Substitutions in a minibinder against a Burkholderia barstar domain-containing protein

The starting design was a 71-residue helical minibinder set against a Burkholderia protein containing a barstar (barnase inhibitor) domain. All complexes were modeled, and the binding outcomes were predicted from them rather than measured.

Target sequence: MMLDRPGLYVTDSDEAKRIAEECGRGDWLVVFLPAGIASKEQFFDAIRSTCPLDPPLCSNRSWDALADSLSSGLDEIEHERIAIFWPNSDCLSAVEPEAFAIATDILIDLCVTLADPDVTGSRAKTLLVVQTPGRV

Starting design: SRRERAFALLDRRLRGWAEEHGRPDALEAIDRLMAARGGSPAELRRLFDAVAGYIPISKEFRRLLEIIEAD

Modelled complex:
Amino acid sequence: MMLDRPGLYVTDSDEAKRIAEECGRGDWLVVFLPAGIASKEQFFDAIRSTCPLDPPLCSNRSWDALADSLSSGLDEIEHERIAIFWPNSDCLSAVEPEAFAIATDILIDLCVTLADPDVTGSRAKTLLVVQTPGRV
Amino acid sequence: SRRERAFALLDRRLRGWAEEHGRPDALEAIDRLMAARGGSPAELRRLFDAVAGYIPISKEFRRLLEIIEAD
């Protein structure tokens, strides 16, 4: 896997561990979502508890507010390289597949938009999202 | 185009924040901003400022508006 190419990647747990170790040796912001996210509410709670958000989210009502809040929060940090690890991603895809699709699309869009200096206004950022559908 | 994508993002995200904060009264202001996509930069800024009276405005919204004004 190429760590300098932003994107969402689906991996097994051994590969996710290797990527996380590599990021830990570099100057990466490394975020681990909690395991077992199985609902929209749990995904919003996971993002609120682990990721920078601006403005903060007060509810679980709007995916579009989440996307904007997370985009702004990630853009504002000093790190130019960010990795978000999503263990056990099959829990959400199995229980609420529509929520999984929306969350995944938001994260894919973030990888693209954070890498585009016309969108960020200054520095491009590398966002990796690593989904691991099995047990981590 | 960059401009079309920026307008689409602005539209969706502003409405998302109106929903997040329970401010359906912001929707008319958002509608007016979106209807003015062919308008002058001064008109766009005025209508954007009106929306900002209802909902919080992230730094990303200002950057999206700058893209729209530049194209």
């Amino acid at each position: 896997m190429m760590l300098d190419r932003p994107g969402l990647y689906v991996t097994d747990s051994d590969e996710a561990k290797r990527i996380a170790e590599e990021c830990g040796r570099g100057d990466w912001l490394v975020v681990f979502l909690p395991a077992g996210i199985a609902s929209k509410e749990q995904f919003f709670d996971a993002i609120r508890s682990t990721c920078p958000l601006d403005p903060p989210l007060c509810s679980n009502r709007s995916w579009d507010a989440l996307a904007d809040s997370l985009s702004s929060g990630l853009d504002e940090i000093e790190h130019e390289r960010i990795a978000i690890f999503w263990p056990n991603s099959d829990c959400l895809s199995a229980v609420e597949p529509e929520a999984f699709a929306i969350a995944t699309d938001i994260l894919i869009d973030l990888c693209v938009t954070l890498a585009d200096p016309d969108v960020t206004g200054s520095r491009a950022k590398t966002l990796l999202v690593v989904q691991t559908p099995g047990r981590v | 185009s960059r401009r079309e994508r920026a307008f689409a993002l602005l539209d969706r995200r502003l409405r998302g924040w109106a929903e997040e904060h329970g401010r359906p009264d912001a929707l008319e202001a958002i509608d007016r901003l979106m209807a003015a996509r062919g308008g002058s930069p001064a008109e766009l800024r005025r209508l954007f400022d009106a929306v900002a009276g209802y909902i919080p405005i992230s730094k990303e919204f200002r950057r999206l508006l700058e893209i729209i004004e530049a194209d």

Residues belong to the binder unless marked as the target's. Helix 1 lay across an acidic surface, where R12 and R13 formed salt bridges with target D64 and D68, respectively, while R2 rested against target D118. W17 sat among target P55, L57, A65, D68 and S69, and G16, E19 and E20 met the target loop spanning C58 to S62. The binder's P56 and S58, in a loop, and K59, F61 and R63, in helix 4, extended the interface from target P55 across to target E76 and G121.

1. The P56V candidate was predicted to match the starting design, which remained the current lead. Valine lay against target P55 as proline had, suggesting that either small nonpolar side chain could supply this contact.

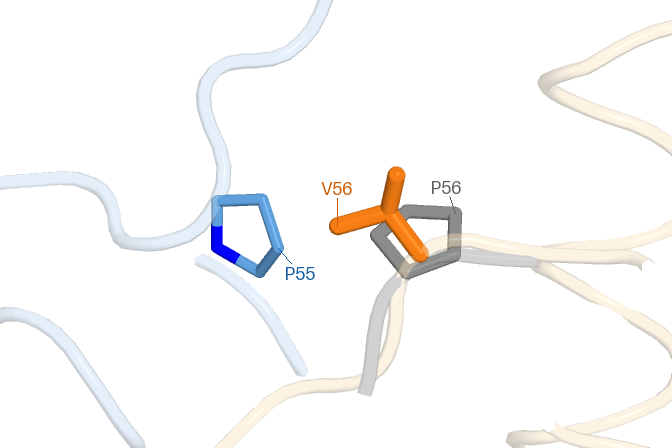
P56V beside target P55, with the old side chain in gray, the new one in orange and the target residue in blue. Throughout, dashed lines are the polar contacts of just the one model drawn; the text counts only contacts that most of the models share.

2. Once E19D was made, the binder was expected to grip the target about as tightly as the current lead. Glutamate had packed against target R61 and S62, whereas the shorter aspartate formed a salt bridge and a backbone hydrogen bond with target R61. The exchange appeared even, and E19 was kept.

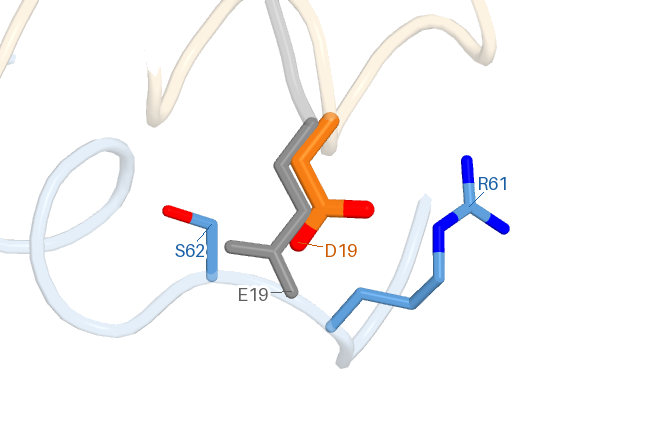
E19D with target R61 and S62.

3. The predicted consequence of E20I was weakened binding. E20 had hydrogen-bonded to the backbone of target C58 and S59, and to that serine's side chain. Isoleucine has no polar group to replace these bonds, a likely cause of the loss, although the candidate could not be placed reliably on the target.

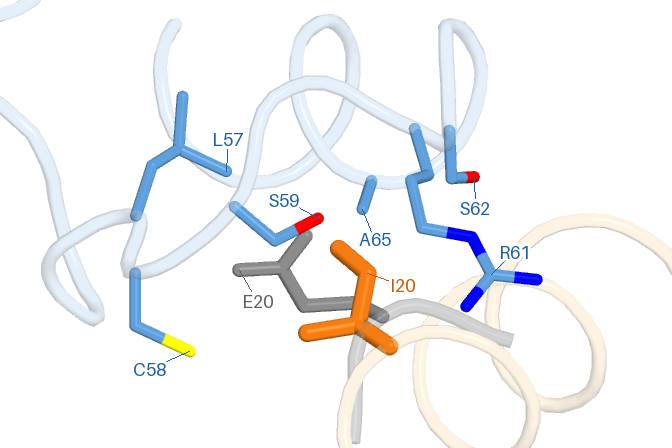
E20I with target L57, C58, S59, R61 and A65.

4. The E20Q candidate was computed to bind more weakly than the current lead. Its position on the target was also uncertain. Glutamine has nearly the shape of glutamate but no charge, so the target loop probably favored a carboxylate as its hydrogen-bond partner.

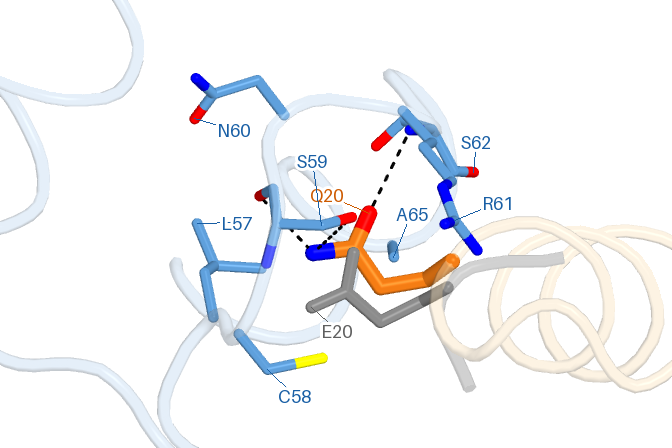
E20Q with the target loop from L57 to S62.

5. Substitution E60T, in helix 4, outperformed the current lead in predicted binding. Glutamate had only grazed target D68, S71 and S72, whereas threonine hydrogen-bonded to target S72. Removing a negative charge beside an acidic helix may also have helped. E60T was carried forward.

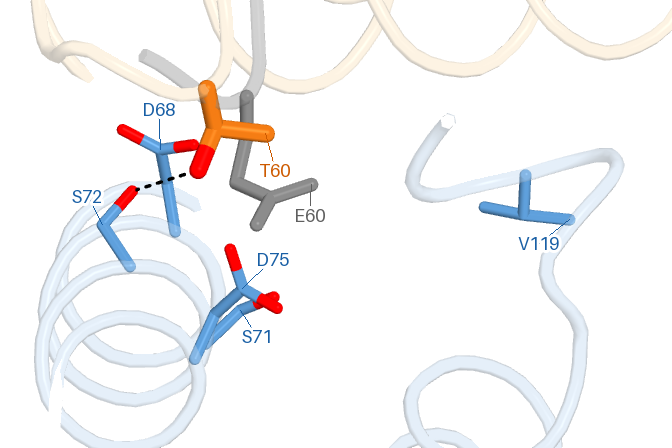
E60T with target D68, S71, S72 and D75.

6. With G22W in the loop after helix 1, the modeled grip was about as tight as the current lead's. Tryptophan lay against target R61, which glycine had scarcely reached. The added contact brought no evident benefit, and G22 stayed.

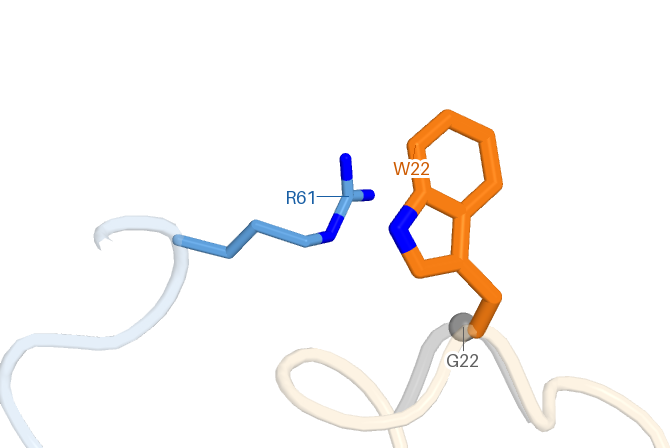
G22W beside target R61.

7. R13K resulted in weaker predicted binding. Lysine kept both the packing and the salt bridge that arginine had made with target D68, so the local contacts did not explain the result. Farther along helix 1, R2 lost its packing and salt bridge with target D118, which may have contributed.

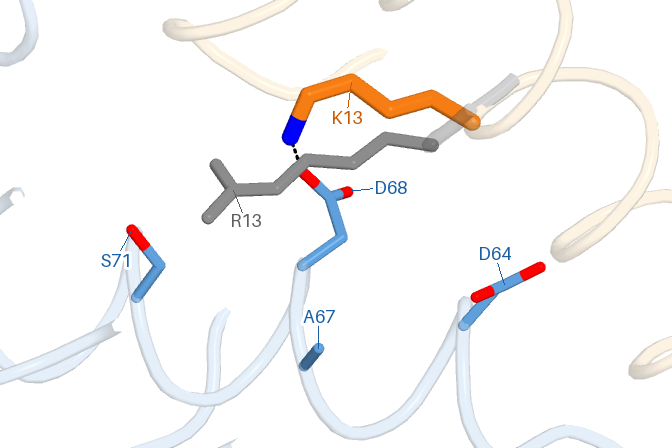
R13K with target D64, A67, D68 and S71.

8. Compared with the current lead, the R13F candidate was predicted to bind far more tightly. Phenylalanine gave up the salt bridge but still lay against target D68. Elsewhere, E20 gained packing with target L57 and a backbone hydrogen bond to target S59, while W17 lost its packing with target D68 and S58 its hydrogen bond to target S72. A flat nonpolar ring may have fitted this face of the target helix better than a flexible charged chain. R13F was carried forward.

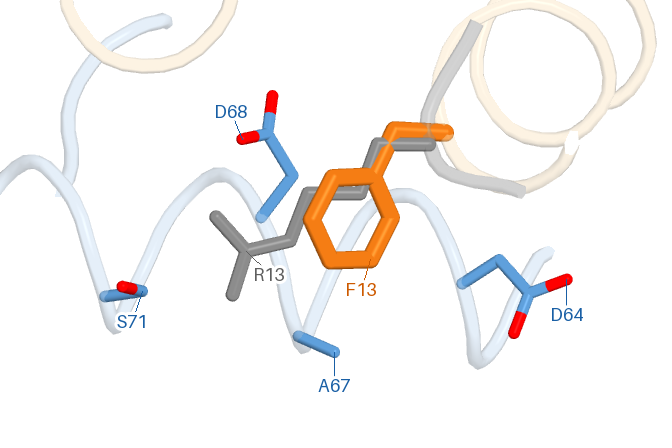
R13F with target D64, A67, D68 and S71.

9. Substitution W17V fell far below the current lead in predicted binding. Tryptophan had filled the space among target P55, L57, A65 and S69 and hydrogen-bonded to target D68. The candidate had no dependable modeled placement, plausibly because valine could neither span that patch nor donate the bond.

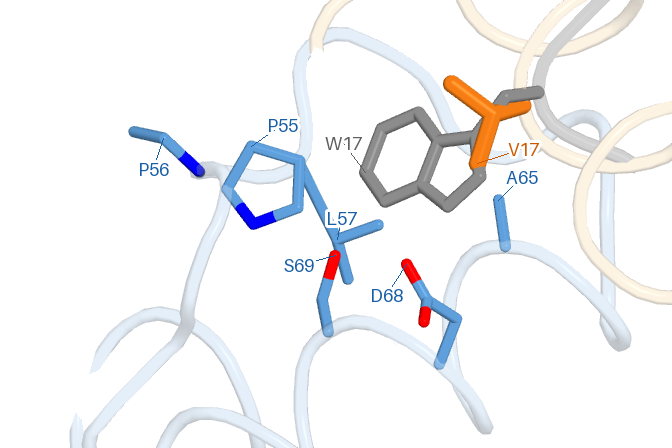
W17V with target P55, L57, A65, D68 and S69.

10. Once F13Y was made, the binder was expected to hold the target more loosely than the current lead. Both rings lay against target D68, but R2 lost its packing with target D118. The added hydroxyl may have been poorly accommodated, although the contacts at position 13 showed no difference.

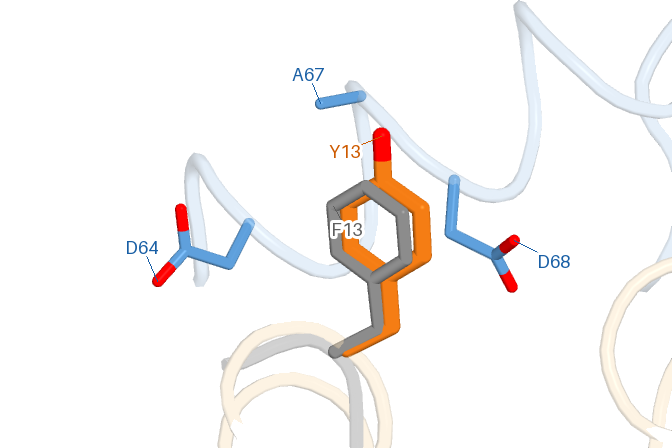
F13Y with target D64, A67 and D68.

11. The computed effect of E19A was weakened binding. In the current lead, E19 packed against target R61 and S62 and made a backbone hydrogen bond to that arginine. Alanine only brushed them, and neighboring E20 lost its packing with target C58. Since aspartate had been tolerated, an acidic side chain seemed useful beside this basic target residue.

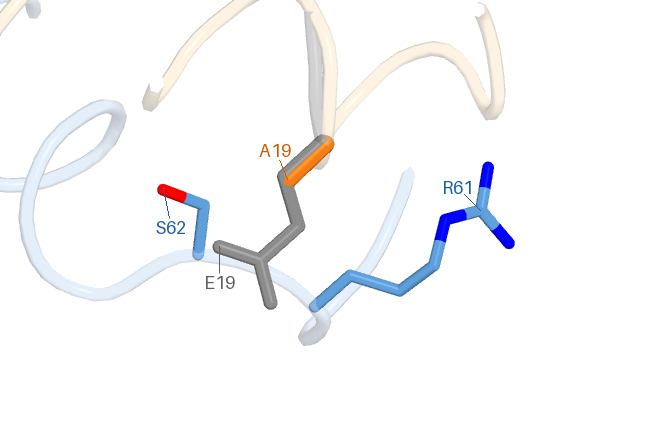
E19A with target R61 and S62.

12. The candidate combining F61S and R63I was predicted to bind far more tightly than the current lead. Serine replaced the ring's packing against target D68 with a hydrogen bond, while isoleucine largely withdrew from target T120 and G121, where arginine had rested. S58 regained its hydrogen bond to target S72, and T60 added one to target S71 and a backbone bond to target S72. Helix 4 appeared to settle better against this polar surface, though this candidate alone could not apportion the credit. Both substitutions were carried forward.

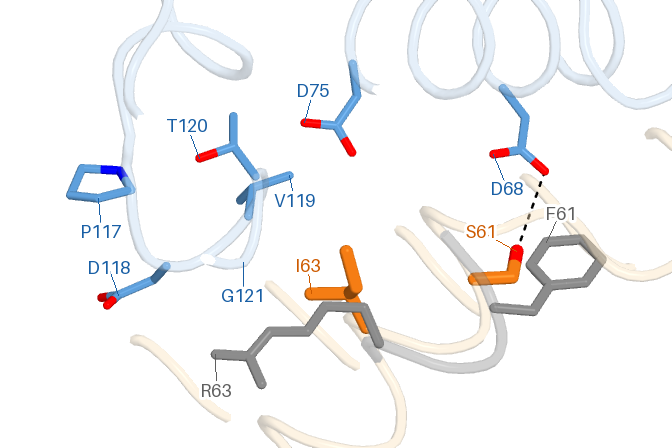
F61S and R63I with target D68, D75 and P117 to G121.

13. The reversion I63R matched the current lead in predicted binding. Where isoleucine had made only glancing contact, arginine hydrogen-bonded to the backbone of target D118 and packed against target V119 and G121, while S58 lost its packing with target P55. Because restoring arginine made little difference, F61S probably accounted for the preceding gain. I63 was retained.

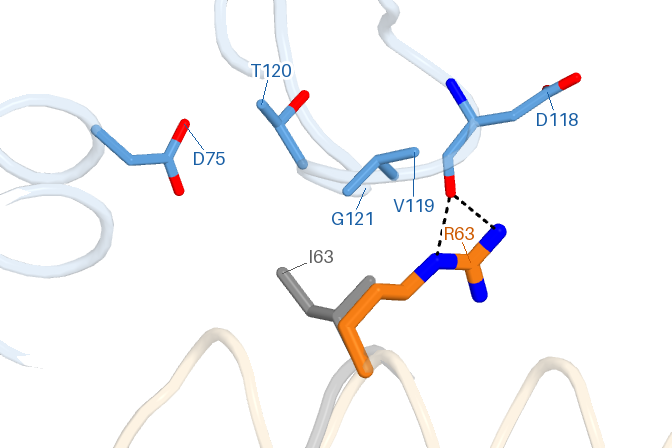
I63R with target D75 and D118 to G121.

14. With R12L and G16Q together, the modeled grip was far looser than the current lead's. Leucine lost the salt bridge to target D64 and hardly reached that residue. Glutamine packed against target D64 and hydrogen-bonded to target S62, replacing glycine's backbone bond. T60 gained a bond to target D68, but R2, E19 and S58 lost contacts with target D118, S62 and S72, respectively. The lost charge pair, crowding at position 16, or both could have been responsible.

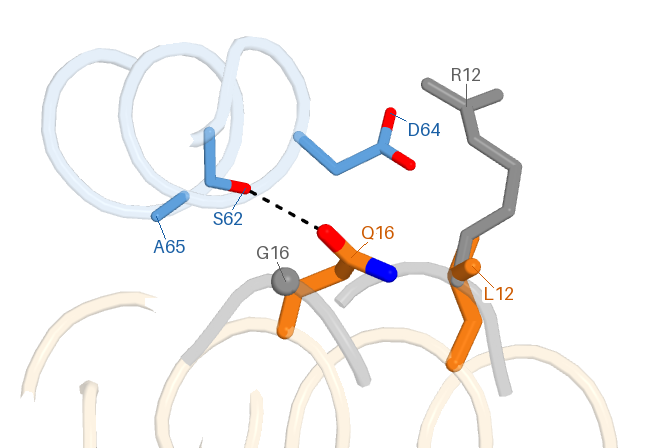
R12L and G16Q with target S62, D64 and A65.

15. The predicted consequence of R2L with I57R was preserved binding. Leucine gave up the packing and salt bridge with target D118, and arginine lost isoleucine's faint contact with target P55. S58 also ceased packing there. Neither new side chain engaged the target steadily, suggesting that the R2 contacts were dispensable here and were a doubtful explanation for earlier losses. The pair was not adopted.

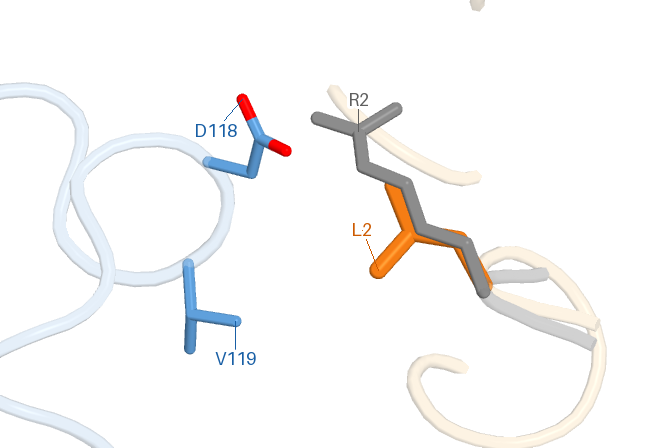
R2L with target D118 and V119.

16. The G16N candidate was computed to bind far more weakly than the current lead. Glycine had made a backbone hydrogen bond to target S62, and asparagine yielded no trustworthy arrangement of the complex. Helix 1 probably passed too close to the target here to admit a side chain of this size, consistent with the candidate containing G16Q.

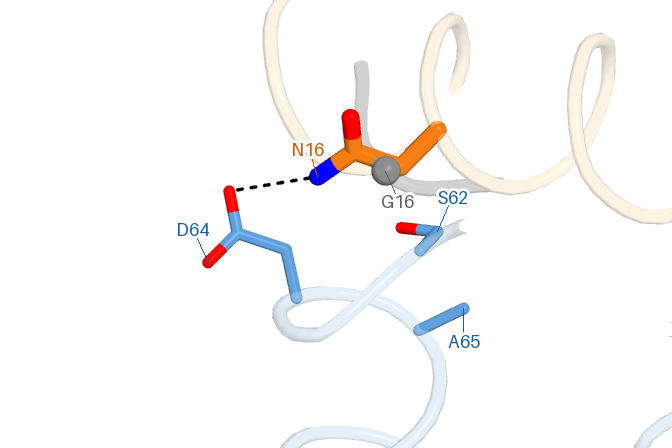
G16N with target S62, D64 and A65.

17. Substitution H21L stood level with the current lead in predicted binding. Histidine and leucine both only skimmed target R61, as expected of a peripheral position in helix 1. S58 lost its packing with target P55 at no apparent cost, and H21 was kept.

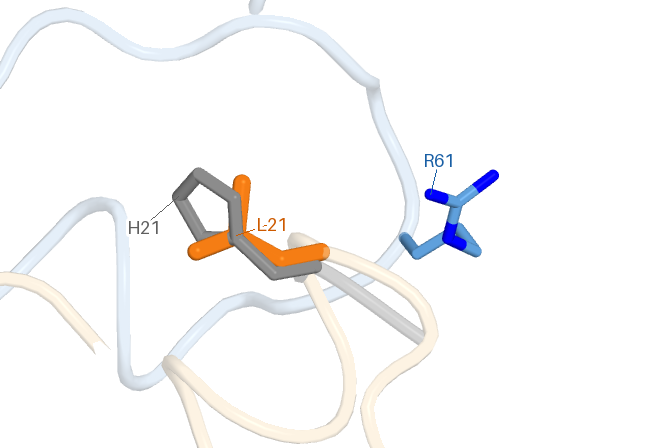
H21L beside target R61.

18. After L9R, the binder was expected to hold the target about as tightly as the current lead. Leucine had made no consistent contact from this part of helix 1, and arginine just reached target T113 and V119. W17 regained packing with target D68, but the current lead stood.

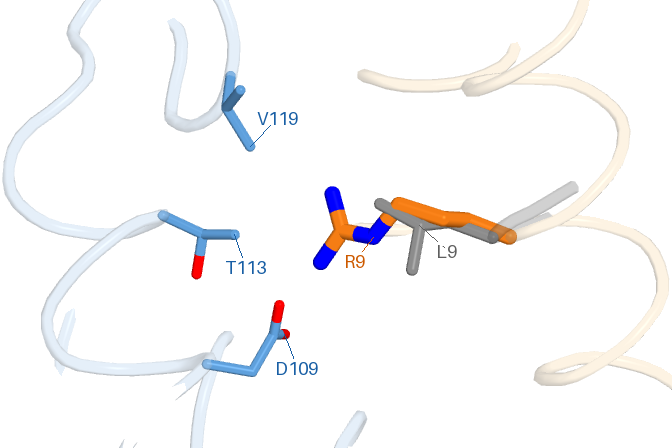
L9R with target D109, T113 and V119.

19. S61N left predicted binding about the same. Asparagine kept serine's hydrogen bond to target D68, and W17 gained packing with that residue, while T60 lost its bond to target S71. Either compact polar side chain appeared to suit the site, and S61 was retained.

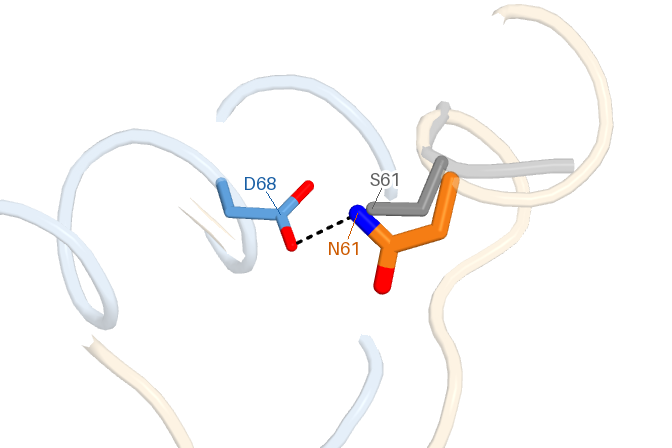
S61N beside target D68.

The best design overall was candidate 12, which carried R13F, E60T, F61S and R63I. It was predicted to bind far better than the starting design, and its interface was modeled with confidence.

Final design: SRRERAFALLDRFLRGWAEEHGRPDALEAIDRLMAARGGSPAELRRLFDAVAGYIPISKTSRILLEIIEAD

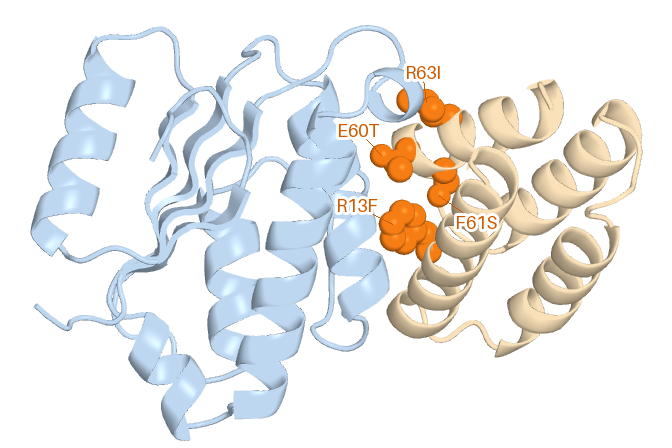
The final complex, with the target in pale blue, the binder in pale orange and the side chains that differ from the start as orange spheres.

The predictions favored a binder anchored by three positions in helix 1: glycine at 16 for a close approach to target S62, tryptophan at 17 to cover the patch around target P55 and L57 and bond to target D68, and glutamate at 20 to engage target C58 and S59. Position 19 did best with an acidic side chain beside target R61. Despite the target's acidity, position 13 favored phenylalanine over arginine, lysine or tyrosine. Arginine at 12, paired with target D64, seemed prudent to keep, although it was never changed alone.

In helix 4, the predictions favored compact hydrogen-bonding side chains: threonine at 60 for target S71 and S72, and serine or asparagine at 61 for target D68. The substitutions tried at binder positions 2, 9, 21, 22, 56, 57 and 63 made little difference. The choices predicted to be worth avoiding were added bulk at 16, a small side chain at 17, loss of the carboxylate at 19 or 20, glutamate at 60 and a large aromatic ring at 61.